The starting design is a 69-residue minibinder directed at an acyl-CoA thioesterase from a Syntrophomonadaceae bacterium. It sits with one strand paired to a target strand and a helix packed alongside.

Starting design: HRLSARSSQTPDGSPRVTITDVDLVDLAFVLDEFGEAMEESRGLSPEARLRYLQAALDRARAEVERRRQ

Target: MINKIFTPRMSEVMGGRHIRNDVLAIWSVEGFIEVQKMFNSDVWNSDLIMANLNLDYIREIVWGQNVEVTTEVKNIGNSSFVLVQRYYQDSHLCAQALVTLLHYNYSTHKPEPISQEIRLKLEEHLIKE

Structure prediction before any mutation:
Amino acid sequence: MINKIFTPRMSEVMGGRHIRNDVLAIWSVEGFIEVQKMFNSDVWNSDLIMANLNLDYIREIVWGQNVEVTTEVKNIGNSSFVLVQRYYQDSHLCAQALVTLLHYNYSTHKPEPISQEIRLKLEEHLIKE
Amino acid sequence: HRLSARSSQTPDGSPRVTITDVDLVDLAFVLDEFGEAMEESRGLSPEARLRYLQAALDRARAEVERRRQ
Repeated sequence: MINKIFTPRMSEVMGGRHIRNDVLAIWSVEGFIEVQKMFNSDVWNSDLIMANLNLDYIREIVWGQNVEVTTEVKNIGNSSFVLVQRYYQDSHLCAQALVTLLHYNYSTHKPEPISQEIRLKLEEHLIKE
Repeated sequence: HRLSARSSQTPDGSPRVTITDVDLVDLAFVLDEFGEAMEESRGLSPEARLRYLQAALDRARAEVERRRQ
């Protein structure tokens, strides 16, 4: 399980104390940087695209307390895999994302298989449910 | 491929959004629009809120597609 801690900034607030929803997108990508590094040590040259995001808004995230984002692997296909990300504040689940990432060659415009080496690294983070 | 954005609910009635074929910038934009719609729709019945949220997603998706062209 990959774990990241974010401290909300006042510039990330909207409408009072609520953190803007676009911030959740930023924290999602920062929360899975270690996964990107499995595919390329230079995360700016990502071999991954986000093919699908499913996001549940369970509880508002507010300024004043840290946010923990956990990342686990739900399943691994031939060229794609699904991450589960959970956003916690004050020990409450606030949001949950299912992120489908595709291993992709931008030059050929085709998916590429996940190598066995990378598959073993992803498997270290498989969700235990 | 064409971006899809859909609003639905969790079993306990919390808002849920599903987005396909998106980069970080477009994702951030769509989620920002969804969040504003969630604020604007707080007093609505669950059915009316779902329609309100979906309409906001439809407008956000159309804007993303316009920018991509």

On the binder's second strand, P15, V17, I19 and D21 make backbone hydrogen bonds with target Y57, L55, L53 and A51. Its first helix lays L24, L27, L31, F34 and M38 across a surface that includes target A25, M50, L53, L55 and Y57. Binder R16 and R42 form salt bridges with target D56 and E60.

All structures and outcomes here are computed, with nothing measured at the bench. Each variant is compared with the parent, the best design so far.

Introduced into the parent, V22S produces a large predicted loss in binding. Binder V22, on the second strand, only grazes target M50, and the serine variant has no reliable pose. So small a contact hardly explains the loss, though serine's weaker preference for strands may contribute.

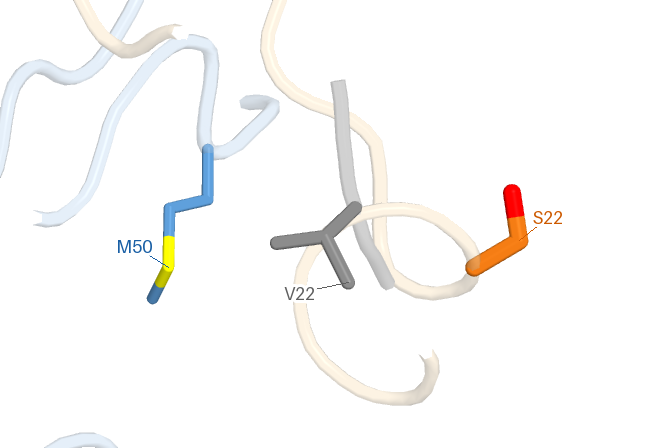
V22S laid onto the parent's pose, with the old side chain gray, the new one orange and target M50 blue. In every panel, a dashed line is a polar contact in that particular model; the description keeps to bonds found in a majority of the models.

The variant with L31Y and D32P is flagged as far down in predicted affinity. In the parent's helix, L31 rests on target N21, A25 and L55, while D32 lies against the like-charged target D22. The variant cannot be placed with confidence. Tyrosine may crowd the site and proline may disrupt the helix, but their effects are not separated.

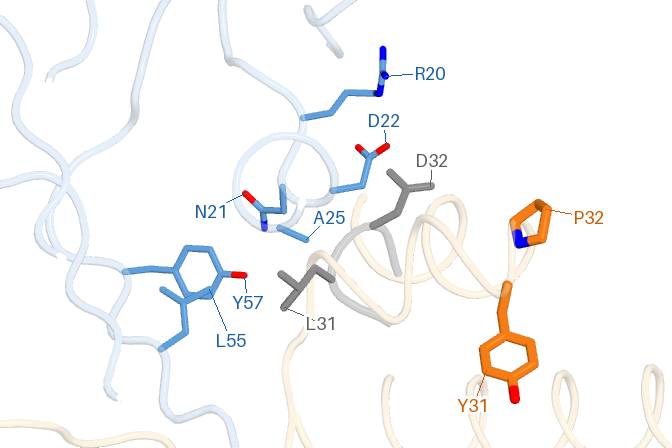
L31Y and D32P laid onto the parent's pose, near target N21, D22, A25 and L55.

What L24M does to predicted binding is essentially nothing. On the binder's helix, leucine touches target A25, and methionine keeps that contact while reaching V29. The extra reach brings no evident benefit, and the parent stays.

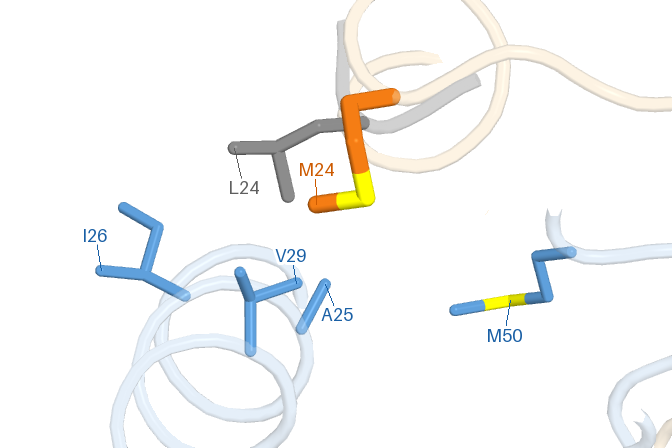
L24M beside target A25, I26, V29 and M50.

For L24K with E39K, binding is expected to hold. Binder position 24 trades target A25 for V29. Farther along the helix, position 39 gives up a hydrogen bond to target H18 but sheds a like-charge pairing with E60, and the lysine just brushes target M14 and G15. These effects may cancel or may each be small. Neither replacement is kept.

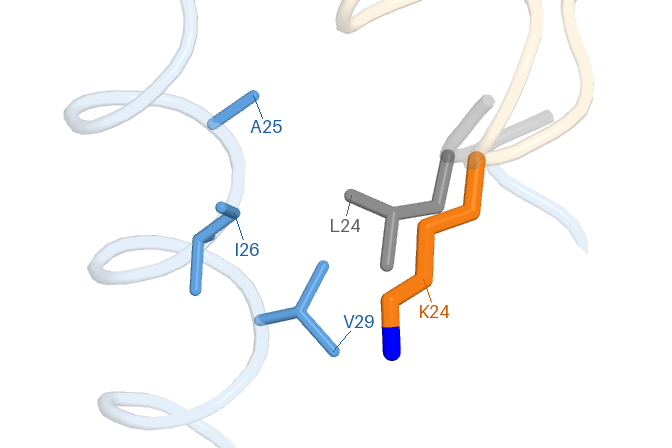
L24K beside target A25, I26 and V29.

With L31H present, the binder's hold is predicted to loosen greatly. No dependable pose emerges to replace the leucine's packing against target N21, A25 and L55. A polar, rigid ring probably suits this largely nonpolar patch poorly.

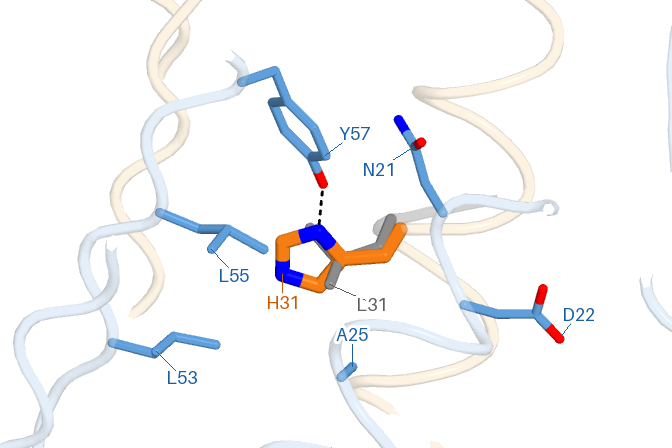
L31H among target N21, D22, A25, L53, L55 and Y57.

Introduced together, T10R and L31S produce a large loss in modelled binding. Binder T10, on the first strand, lies against target D56, where arginine could in principle pair, but the variant's placement is too uncertain to tell. Serine removes most of the nonpolar bulk at binder position 31, a plausible cause that this pair does not isolate.

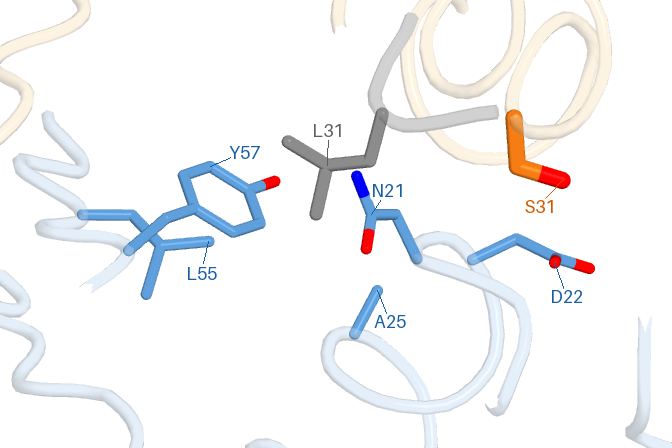
L31S laid onto the parent's pose, near target N21, A25 and L55.

The M38F variant registers a steep drop in predicted affinity. Binder M38 leans from the helix onto target Y57, and the phenylalanine version finds no convincing pose. Both side chains are hydrophobic, so shape or flexibility is the likelier issue.

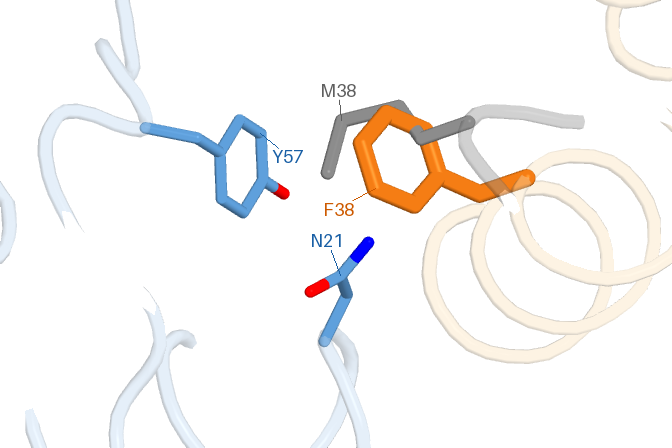
M38F beside target N21 and Y57.

What R16Q and T18N do to predicted binding is reduce it sharply. On the parent's second strand, R16 contacts target N54 and forms a salt bridge with D56, while T18 hydrogen bonds to N54. The variant has no trustworthy pose. Losing the charge, the strand-favoring threonine or both could be responsible.

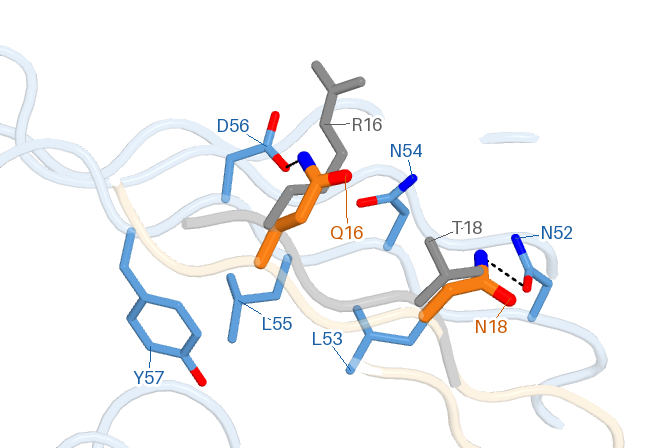
R16Q and T18N opposite target N52 through Y57.

For S14H, binding is expected to rise. On the binder's second strand, serine scarcely reaches target Y57 and I58, whereas histidine packs against both. The larger ring seems to cover surface that serine leaves open. S14H is carried forward.

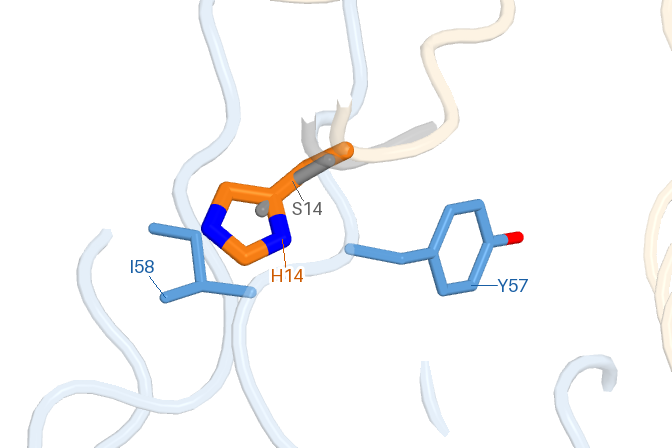
S14H beside target Y57 and I58.

With E36R and E39D present, the binder's hold is predicted to tighten. Helix position 36 only skims target M14 with either side chain. At binder position 39, aspartate keeps the hydrogen bond to target H18, loses the packing against it and remains near E60. Elsewhere, binder V17 gains contact with target Y57, and binder L31 gains a backbone hydrogen bond to target N21. The local contacts do not explain the gain, which may reflect a small resettling. Both replacements join the parent.

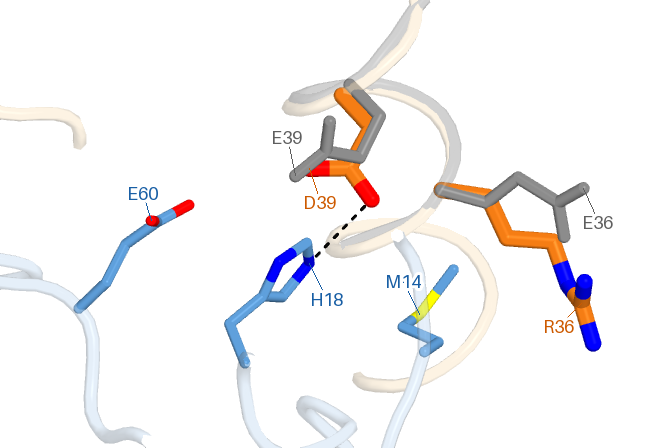
E36R and E39D with target M14, H18 and E60.

Introduced into this parent, L31M and F34Y produce a large predicted loss in binding. Binder M31 touches target D22 and A25 but lacks the leucine's contacts with N21 and L55. Binder Y34 stays on target Y57, as phenylalanine does. Binder V17, L24 and D32 lose contacts, while H14 and D39 gain some. Weaker anchoring at position 31 is plausible, although the added hydroxyl may matter too.

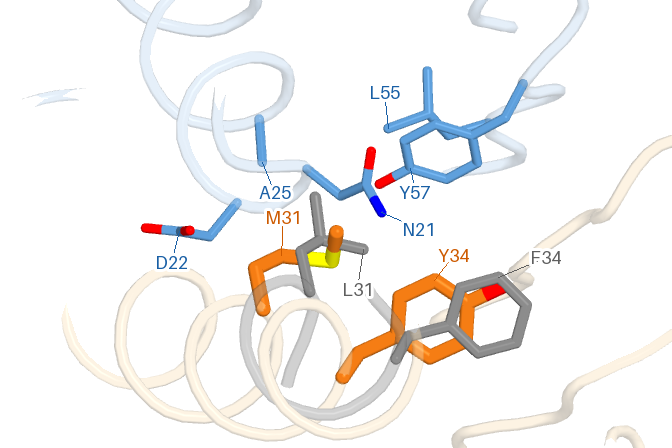
L31M and F34Y with target N21, D22, A25, L55 and Y57.

The variant pairing L31M with M38K is flagged as far lower in predicted affinity. Methionine now meets target N21, D22 and Y57, leaving A25 and L55. Lysine keeps contact with target Y57 and adds a salt bridge to E60, evidently without rescuing the pair. Both L31M variants lose this position's contact with target L55, which is suggestive, though neither tests L31M alone.

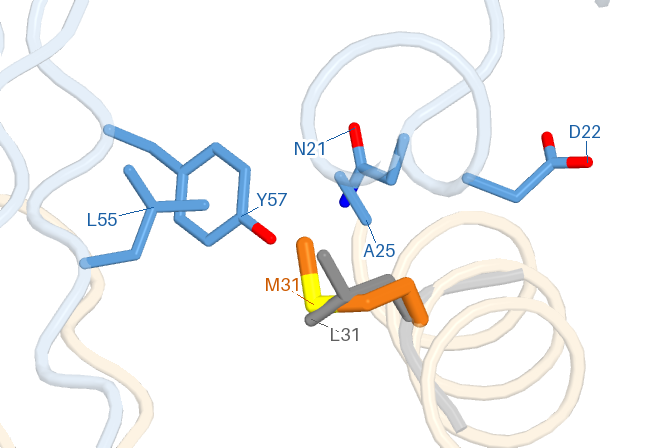
L31M among target N21, D22, A25, L55 and Y57.

What D32S does to predicted binding is improve it greatly. The parent's helix presses an aspartate against target D22, while the small, neutral serine only grazes D22 and A25. Relief of charge repulsion is the likely reason. Packing also shifts: binder V17 moves from target Y57 to L55, and binder L24 reaches target F32 and I33, while binder H14 and R16 each lose some contact. This variant becomes the parent.

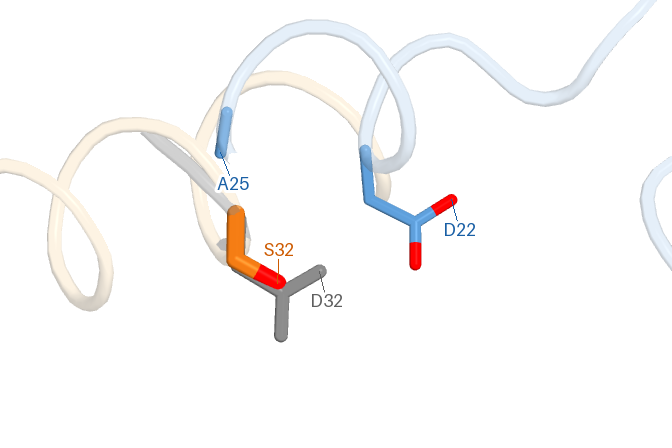
D32S near target D22 and A25, with the old binder laid onto the new pose.

For M38L, binding is expected to fall steeply. Leucine touches target N21 and Y57 just as methionine now does, so the local contacts do not explain it. At the other end of the helix's contact surface, binder L24 loses target F32 and I33, and binder L27 loses F32. The branched side chain may change how the whole helix seats.

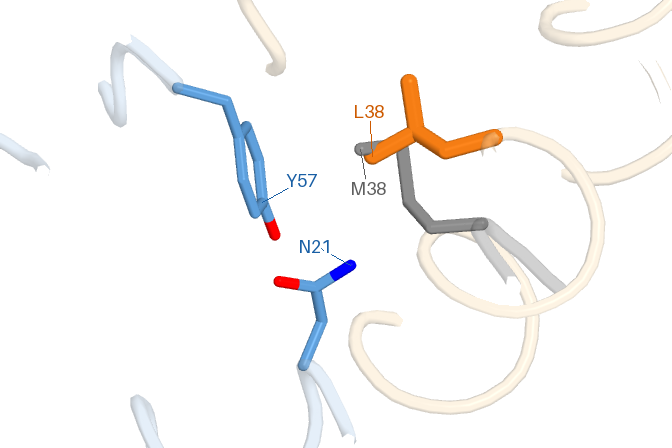
M38L beside target N21 and Y57.

With R16Q and F34L present, the modelled hold loosens greatly. In the parent, R16 on the strand pairs with target D56, and F34 on the helix rests on target Y57. The variant removes both the charge and the ring and cannot be reliably placed. Either loss could matter, and R16Q again comes with a partner.

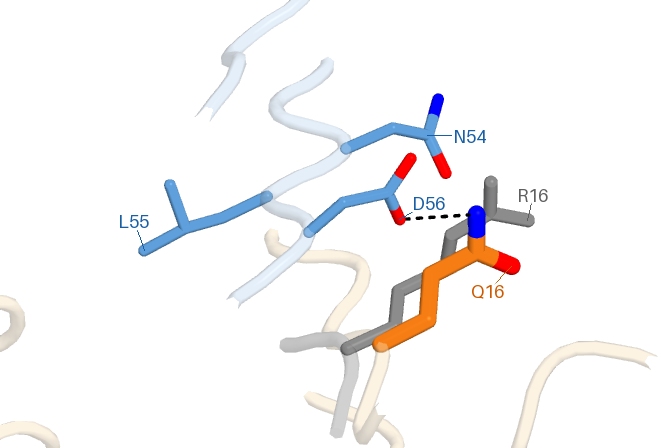
R16Q opposite target N54, L55 and D56.

Introduced into the parent, I19L produces a large loss in computed binding. This strand position keeps its backbone hydrogen bond with target L53. However, binder P15 loses packing on target Y57, binder D21 loses its backbone bond to target M50, and binder L24 leaves target F32 for A25. The few new contacts do not compensate. Isoleucine's branching near the backbone may support the strand in a way leucine cannot.

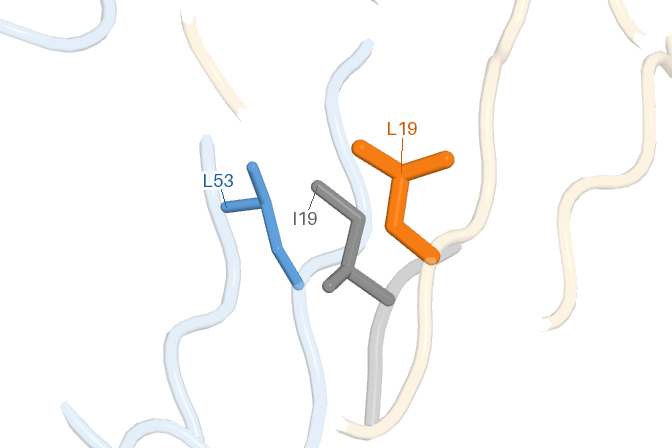
I19L beside target L53.

The best design overall carries S14H, D32S, E36R and E39D. It has a confidently modelled interface and is predicted to bind far better than the start.

Final design: HRLSARSSQTPDGHPRVTITDVDLVDLAFVLSEFGRAMDESRGLSPEARLRYLQAALDRARAEVERRRQ

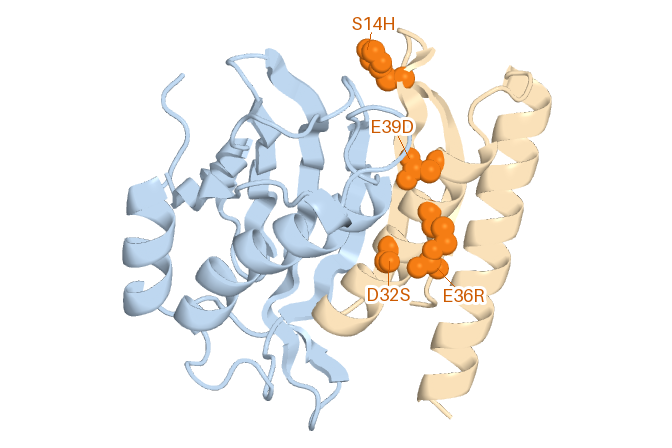
The final complex, with the target pale blue, the binder pale orange and side chains that differ from the start as orange spheres.

The predictions favor a binder whose strand pairs with the target's backbone from M50 to Y57. Along it, they prefer the beta-branched I19 and V22 over leucine and serine respectively, and histidine at binder position 14 against target I58. Binder R16 and T18 supply polar contacts to target D56 and N54, though neither is tested alone, and the salt bridge from binder R42 to target E60 persists untested.

On the helix, the predictions favor leucine at 31 against target A25 and L55, and flexible methionine at 38 against target N21 and Y57. Every variant altering either fares far worse, even with another hydrophobic residue. Binder F34 on target Y57 is worth keeping on weaker evidence, while position 24 is more tolerant, at least in the starting pose. Binder R36 and D39 are favored as a pair, with D39 ending up hydrogen bonded to target N21 despite lying near D22. At binder position 32, a small neutral side chain is preferred. The things to avoid are an acid there facing target D22, polar residues at 31, and seemingly conservative changes of shape at 19 and 38.